The target is a DUF3077 domain-containing protein from Pseudomonadaceae.

Target sequence: MHPSDSFPGFTPLHAGEHGSLLGFRSDAPATELYDEAVQRQCAALSLLCALSGSSNLNELSGEPLSGCMQAIRLLCSDAAGLYSAAWESVQQNPA

Starting nanobody, numbered sequentially along the chain: DVQLVESGGGLVQPGGSLRLSCAASESNINGYVYAWYRQGPGEQRELVAVIFPGGLTRYADSVKGRFTISRDNAKNMVYLLMSNLRPEDTAVYYCNRDKGEPWGQGTQVTVSS

In silico complex, binder last:
Amino acid sequence: MHPSDSFPGFTPLHAGEHGSLLGFRSDAPATELYDEAVQRQCAALSLLCALSGSSNLNELSGEPLSGCMQAIRLLCSDAAGLYSAAWESVQQNPA
Amino acid sequence: DVQLVESGGGLVQPGGSLRLSCAASESNINGYVYAWYRQGPGEQRELVAVIFPGGLTRYADSVKGRFTISRDNAKNMVYLLMSNLRPEDTAVYYCNRDKGEPWGQGTQVTVSS
Repeated sequence: MHPSDSFPGFTPLHAGEHGSLLGFRSDAPATELYDEAVQRQCAALSLLCALSGSSNLNELSGEPLSGCMQAIRLLCSDAAGLYSAAWESVQQNPA
Repeated sequence: DVQLVESGGGLVQPGGSLRLSCAASESNINGYVYAWYRQGPGEQRELVAVIFPGGLTRYADSVKGRFTISRDNAKNMVYLLMSNLRPEDTAVYYCNRDKGEPWGQGTQVTVSS
């Protein structure tokens, strides 16, 4: 039996992908969600630019390079989720 | 809290056009999400169109291709250009910025022969 709300004030960012551990306030304004998405997108782009400018990329050990790729993947995934959340927030505003 | 004043509504024939305006009390409207909503008689308020800080726009399926949301940051104005109006577009139209912001009085649009 759930109470009227299972997680009052919390919305999961990636239902079924990262579970319910990561998310955002359910009352977060669309502007804030959009800004957080842009921040992550810009961070991923900055990391990609840094990697593409490295002259010794082939000499990096597999683990450091793999970690950078995973960070880019996580940032892009989170940005996509936050863009979707901004859209959902506008649709669910009491209209 | 931002204060939003909607205007430009009226009586129009099917197939007609109207441009709604939303005057915002705060500057830099490009930095915020703005959206138009509408509420028909006995209906819940529904999203019509949204414009995001980066300029991305989205529309309800029922108005795609007929309505255009836009903004003028210098004038602190958000607009909704409505074309090819239909009787089902009859509603009170509201603009709003973000969740938790107060709603204005809205502007009535009536599409009727």

All structures and binding effects described here are predicted by computation, and none has been measured.

The first mutant combines p.Ala35Met, p.Arg58Tyr and p.Asn96Ser, and is strongly disfavored by the calculation. In the starting nanobody, Ala35 of CDR1 grazes the target's Val90, Arg58 of CDR2 rests against the target's Trp87, and Asn96 of CDR3 hydrogen-bonds to the target's Asn93. The mutant has no reliable binding pose, so its new contacts are unknown, and the loss cannot be assigned to any one edit.

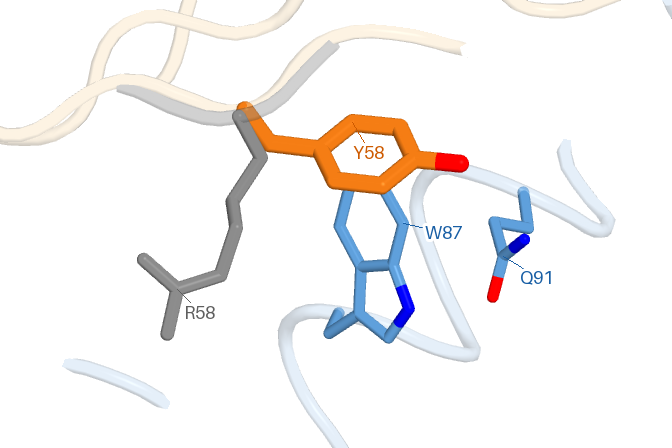
The p.Arg58Tyr edit is overlaid on the earlier pose near the target's Trp87 and Gln91, with the old side chain gray, the new one orange and target residues blue. Throughout, dashed lines are the polar contacts of just the one model drawn; the description keeps to bonds found in a majority of the models.

With p.Val33Ile, predicted binding is greatly reduced. Val33 of CDR1 packs against the target's Ala30 and Thr31, while its backbone hydrogen-bonds to that threonine. Isoleucine adds only a methylene group, yet the model can no longer place the nanobody with confidence. The site may have no room to spare.

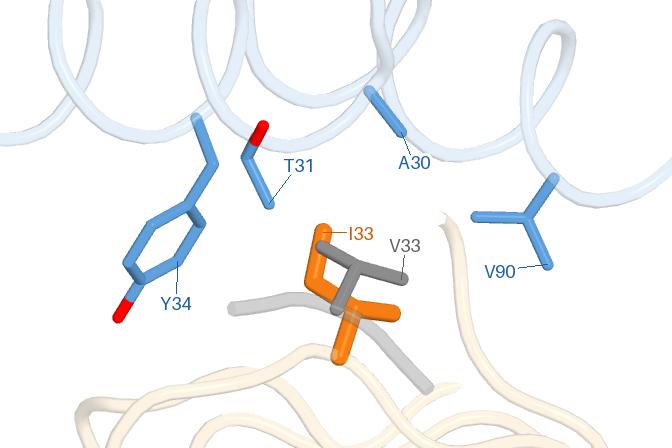
Close-up of p.Val33Ile with the target's Ala30, Thr31, Tyr34 and Val90.

The p.Gly31Lys edit in CDR1 is predicted to be harmless, with no real gain. Glycine and lysine both only brush the target's Thr31, so the long, charged side chain probably stays in solvent. Elsewhere, the nanobody's Arg45 picks up a contact with the target's Pro94. The edit is not kept.

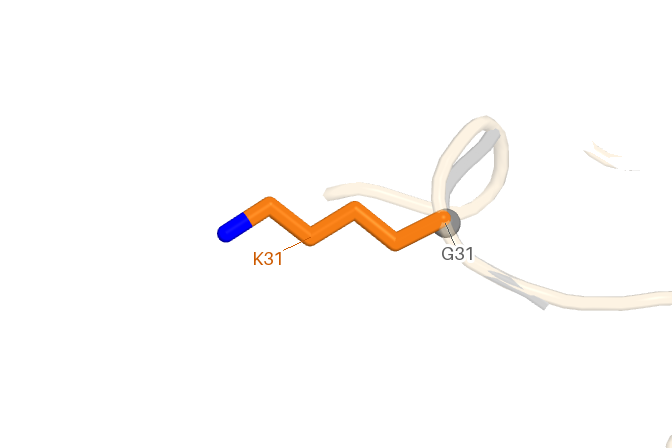
Close-up of p.Gly31Lys, with no target residue near enough to be drawn.

The p.Val33Ala mutant is expected to be a much weaker binder. No dependable pose remains, and alanine lacks the branches that valine offers the target's Ala30 and Thr31. Since both a larger and a smaller hydrophobic residue fare badly, the position seems to need a close fit in size and shape.

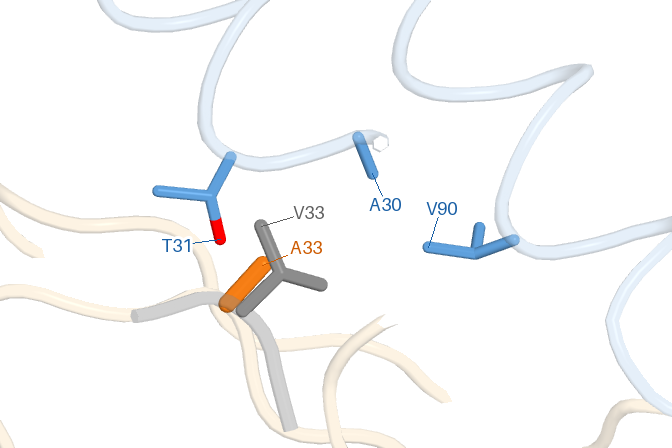
Close-up of p.Val33Ala with the target's Ala30, Thr31 and Val90.

Next, p.Tyr32Leu underperforms in silico by a wide margin. The nanobody's Tyr32, in CDR1, lies against the target's Thr31, and with leucine there the complex is too uncertain to interpret. Leucine is hydrophobic but has neither a flat ring nor a hydroxyl, so hydrophobicity alone appears to be insufficient.

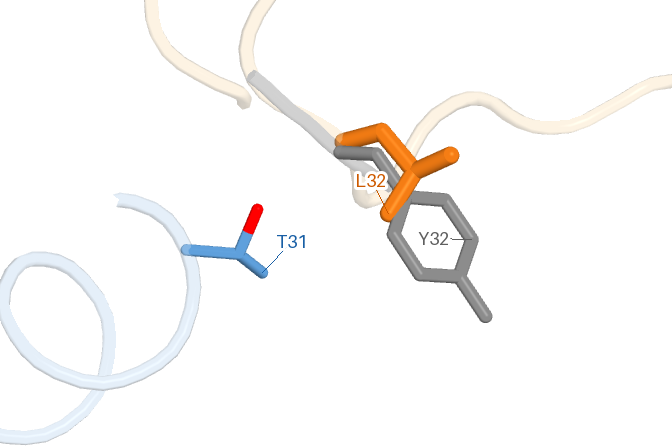
Close-up of p.Tyr32Leu with the target's Thr31.

Together, p.Tyr32His, p.Val50Trp and p.Arg58Ile are predicted to be very harmful. The original tyrosine contacts the target's Thr31, Val50 of CDR2 fits against the target's Trp87 and Val90, and the arginine also leans on Trp87. The mutant yields no convincing pose. A bulky tryptophan could crowd the space that valine fills, but either of the other edits could also be responsible.

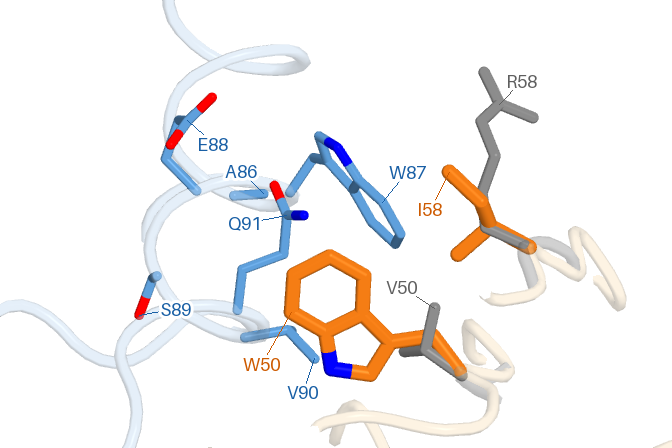
The p.Val50Trp and p.Arg58Ile edits are overlaid on the earlier pose near the target's Trp87, Val90 and Gln91.

On its own, p.Arg58Val sharply reduces predicted binding. Arginine's long chain and flat, positively charged tip are well suited to lying along an aromatic ring such as the target's Trp87. Valine has neither the reach nor the charge, which may be why no clear pose emerges. The tyrosine and isoleucine tried earlier in combinations also give up that charged tip.

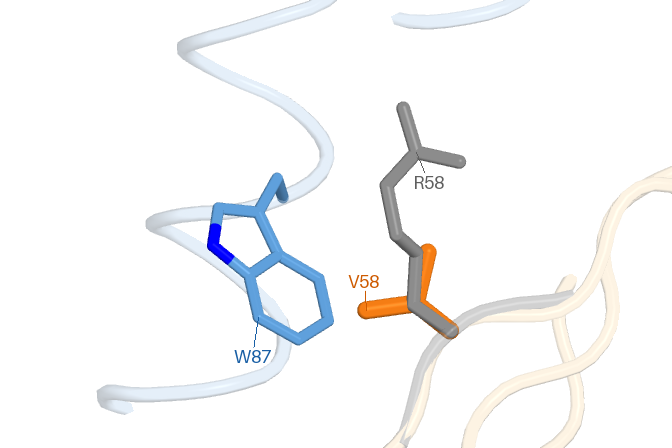
The p.Arg58Val edit is overlaid on the earlier pose beside the target's Trp87.

The calculation heavily disfavors the mutant carrying p.Tyr32Asp, p.Gly54Leu and p.Lys99Tyr. Before the edits, Tyr32 meets the target's Thr31 and Gly54 of CDR2 skims the target's Tyr34. Lys99 of CDR3 hydrogen-bonds to the backbone of the target's Ser26 and lies against its Asp27. The mutant's placement is unresolved. Losing the Tyr32 ring is a plausible cause, given the leucine result, but the edits are not separated here.

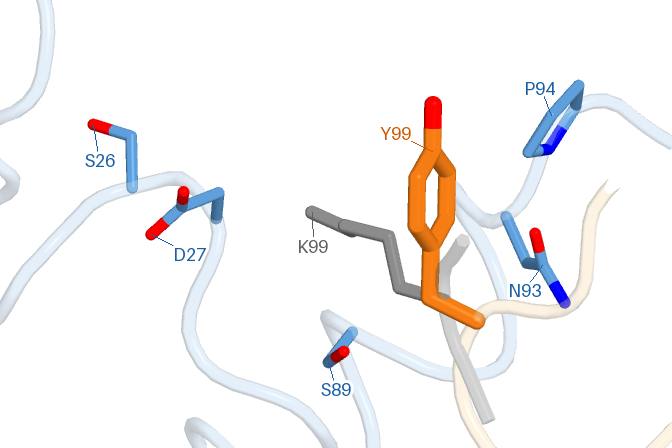
The p.Lys99Tyr edit is overlaid on the earlier pose near the target's Ser26, Asp27, Ser89 and Asn93.

Taken alone, p.Tyr32His is expected to give a far weaker binder. Histidine keeps a flat ring, though a smaller and more polar one, and the model finds no trustworthy pose. Every replacement so far suggests that tyrosine's larger ring matters, either for covering the target's Thr31 or for holding CDR1 in shape.

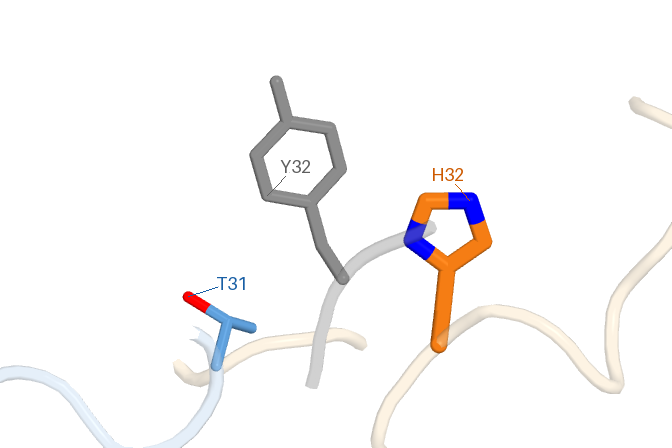
Close-up of p.Tyr32His with the target's Thr31.

Predicted binding falls steeply with p.Phe52His. Phe52 of CDR2 packs against the target's Tyr34 and Trp87, an aromatic patch that suits a nonpolar ring. Histidine is smaller and costlier to remove from water, which could account for the lack of a settled pose.

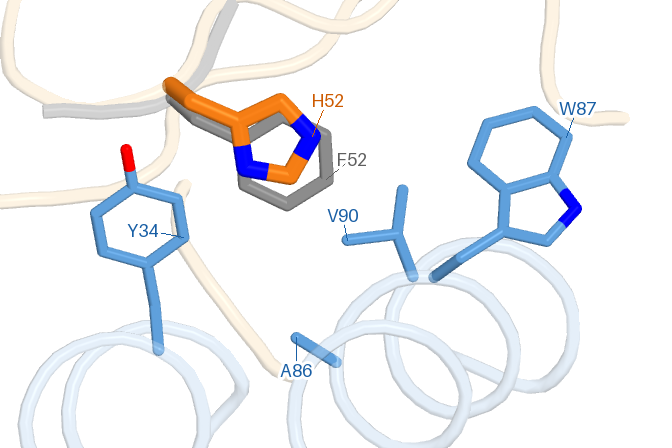
The p.Phe52His edit is overlaid on the earlier pose among the target's Tyr34, Ala86, Trp87 and Val90.

A mutant with p.Phe52Tyr, p.Asn96Glu and p.Asp98Asn underperforms badly in silico. It alters the ring against the target's Tyr34 and Trp87, the hydrogen-bond partner of the target's Asn93, and a well-connected CDR3 residue. That residue, Asp98, touches the target's Pro29 and hydrogen-bonds to the backbone of Ala30 and Thr31 as well as to the Thr31 side chain. The edits look modest, but they add a hydroxyl and relocate a negative charge. With no credible pose, their effects cannot be untangled.

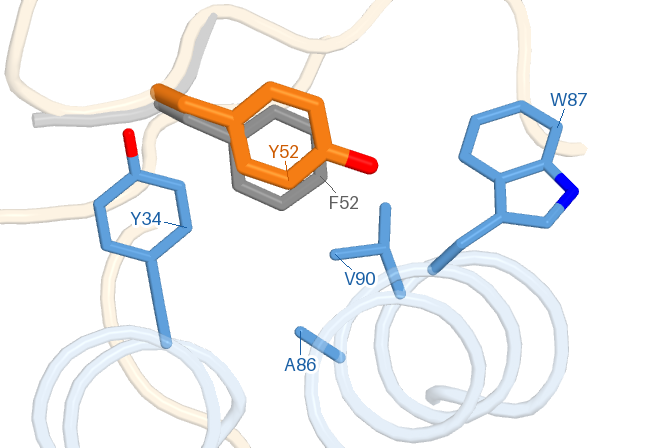
The p.Phe52Tyr edit is overlaid on the earlier pose among the target's Tyr34, Ala86, Trp87 and Val90.

The single edit p.Asp98Phe is predicted to be severely harmful and leaves the binding mode undefined. The target's Ala30 and Thr31 sit at the start of a helix, where exposed backbone NH groups and the helix dipole favor a carboxylate. The nanobody's aspartate probably caps this helix end, which a bulky, nonpolar phenylalanine cannot do.

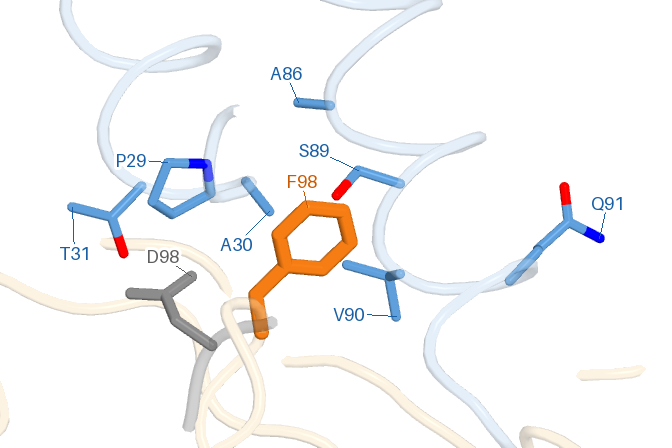
The p.Asp98Phe edit is overlaid on the earlier pose near the target's Pro29, Ala30, Thr31 and Val90.

By itself, p.Asn96Ser reduces predicted binding, though less drastically than the first mutant, which also contained it. Asparagine's amide hydrogen-bonds to the target's Asn93, and serine may be too short to do the same. The pose is too uncertain to confirm this.

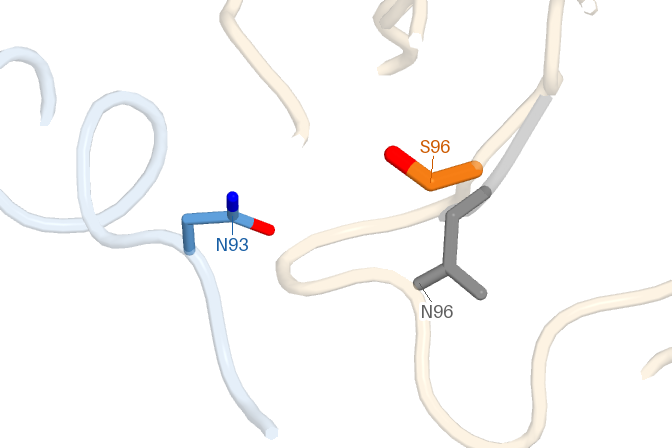
Close-up of p.Asn96Ser with the target's Asn93.

With p.Lys99Asn, predicted binding is improved. The lysine's contacts with the target's Ser26 and Asp27 give way to hydrogen bonds from Asn99 to the backbone of the target's Ser89 and Gln92, plus packing against its Val90. A compact amide seems to suit the backbone exposed at this helix end. Elsewhere, the backbone of the nanobody's Pro53 gains a hydrogen bond to the target's Tyr34, while framework residues Tyr37 and Leu47 lose contact with the target's Asn93 and Val90, respectively. This mutant replaces the starting nanobody as the best design so far.

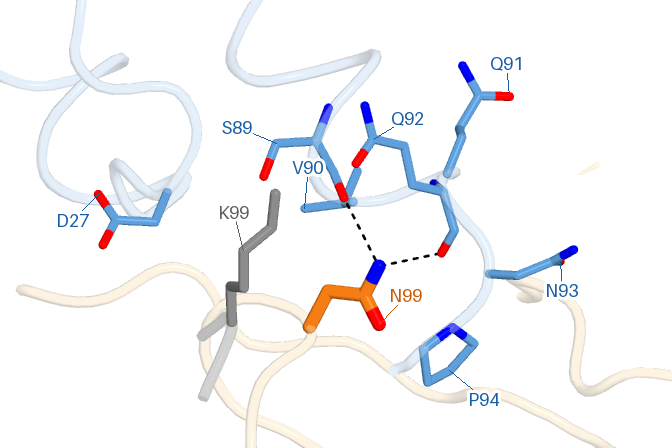
Close-up of p.Lys99Asn with the target's Asp27, Ser89, Val90, Gln92 and Asn93.

Added to that design, p.Gly54Leu, p.Leu56Glu and p.Gly100Arg outperform it in silico. Neither glycine had a lasting contact with the target. Now Leu54 packs against the target's Tyr34 and Val38, and Arg100 of CDR3 hydrogen-bonds to the backbone of the target's Asp27 and Ala28. In CDR2, Leu56 only grazed the target's Tyr34, and Glu56 has no persistent partner. The backbone hydrogen bond from the nanobody's Pro53 is lost. Extra hydrophobic cover and new hydrogen bonds are both plausible benefits, but no edit can be credited alone. Leu54 evidently can be accommodated, despite its presence in an earlier disfavored mutant. All three edits are carried forward in the new best design so far.

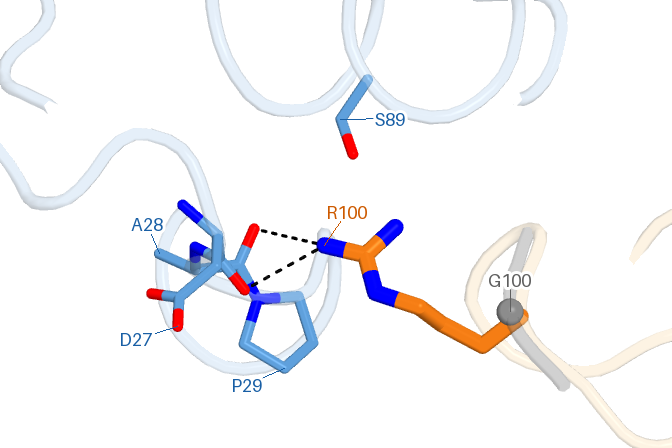
Close-up of p.Gly100Arg with the target's Asp27, Ala28, Pro29 and Ser89.

The p.Pro53Gly mutant is expected to be a weaker binder than the best design so far. Proline, in CDR2, packs against the target's Tyr34, whereas glycine hardly reaches it. A new contact between the nanobody's Arg100 and the target's Pro29 does not compensate. Removing the side chain probably costs packing and may loosen the loop, and the edit is dropped.

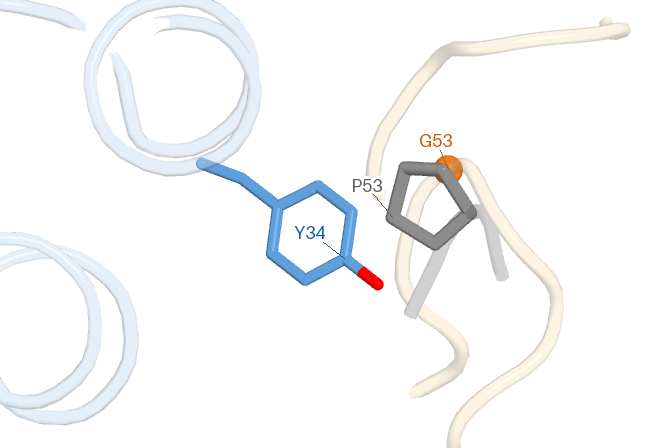
Close-up of p.Pro53Gly with the target's Tyr34.

Combining p.Phe52Thr, p.Leu54Tyr and p.Arg58Asp is strongly disfavored by the calculation. In the best design so far, Phe52 contacts the target's Tyr34, Ala86 and Trp87, Leu54 covers its Tyr34 and Val38, and Arg58 lies on its Trp87. The mutant removes a ring, enlarges the leucine and reverses a charge, and no stable placement is found. The result agrees with the earlier single edits at nanobody positions 52 and 58, but says little about Tyr54 itself.

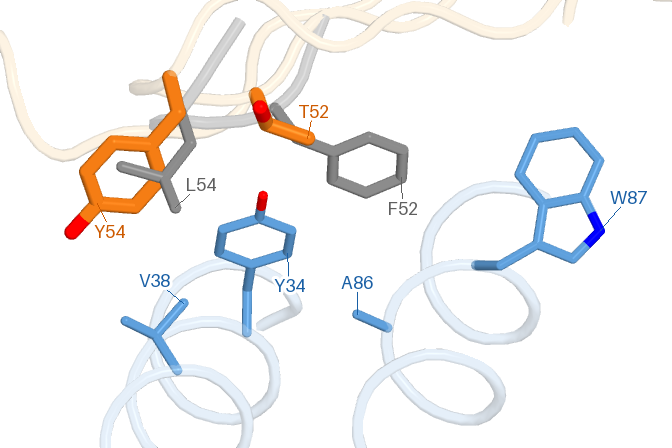
The p.Leu54Tyr and p.Phe52Thr edits are overlaid on the earlier pose near the target's Tyr34, Val38, Ala86 and Trp87.

For p.Asp98Thr, predicted binding is far below that of the best design so far. The aspartate packs against the target's Pro29 and Thr31 and hydrogen-bonds to Ala30 and Thr31. Threonine is small and polar, yet gives no reliable pose. Alongside the phenylalanine and the asparagine-containing combination, this suggests that the helix end calls for the carboxylate itself.

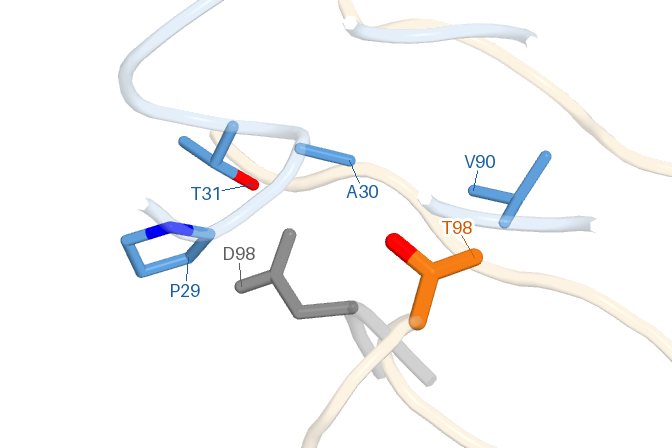
The p.Asp98Thr edit is overlaid on the earlier pose near the target's Pro29, Ala30, Thr31 and Val90.

The p.Pro53Thr edit leaves predicted binding essentially unchanged. Proline's packing against the target's Tyr34 is exchanged for a hydrogen bond from threonine to the target's Asp35. Compared with glycine, this suggests that the position benefits from a side chain that engages the helix, whether by packing or by hydrogen bonding. The edit is not kept.

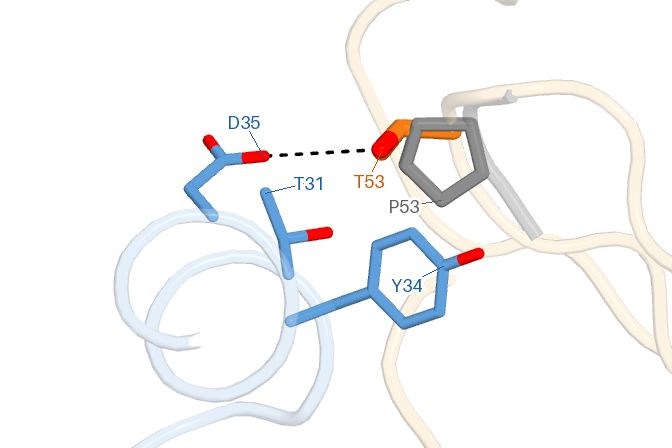
Close-up of p.Pro53Thr with the target's Thr31, Tyr34 and Asp35.

The best design overall carries p.Gly54Leu, p.Leu56Glu, p.Lys99Asn and p.Gly100Arg. It is expected to be a much stronger binder than the starting nanobody, although its modelled interface is only moderately confident.

Final sequence: DVQLVESGGGLVQPGGSLRLSCAASESNINGYVYAWYRQGPGEQRELVAVIFPLGETRYADSVKGRFTISRDNAKNMVYLLMSNLRPEDTAVYYCNRDNREPWGQGTQVTVSS

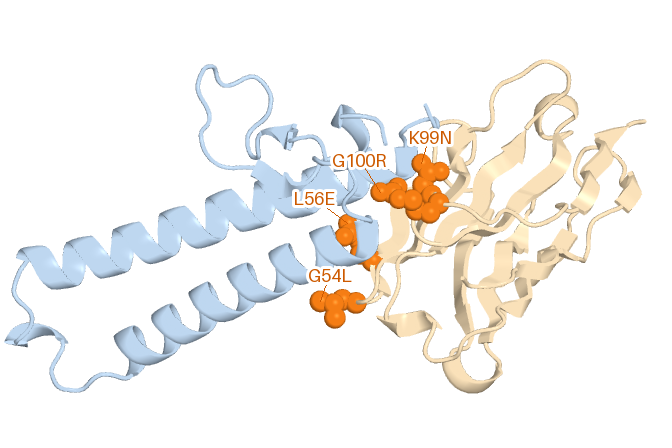
The whole final complex shows the target in pale blue and the nanobody in pale orange, with side chains that differ from the start as orange spheres.

Against this target, the predictions favor a binder that caps the helix beginning at Ala30 and Thr31 and covers the neighboring hydrophobic surface. At the helix start, the nanobody needs the carboxylate of Asp98, the closely fitting Val33 and the large ring of Tyr32. On the target's Tyr34, Trp87 and Val90, the favored arrangement is the nonpolar ring of Phe52, a compact Val50 and the long, charged Arg58, although Val50 was changed only in combination. Nanobody position 53 accepts proline or threonine.

Around this core, the calculation favors the short amide of Asn99 facing the backbone of the target's Ser89 and Gln92. It also favors, as a set with Glu56, a hydrophobic Leu54 on the target's Val38 and an Arg100 that reaches the backbone of the target's Asp27 and Ala28. In the final model, the framework's Tyr37 and Gln44 hydrogen-bond to the target's Val90 backbone and Asn93, respectively, and Leu47 adds packing on the target's Trp87.

The changes to the nanobody that the predictions advise against are resizing Val33, swapping Tyr32 or Phe52 for smaller residues, shortening Arg58, removing the charge of Asp98 and trimming Pro53 to glycine. Serine in place of Asn96 is also disfavored, at least in the starting design. The predicted gains come from the edges of the interface, with the core left intact.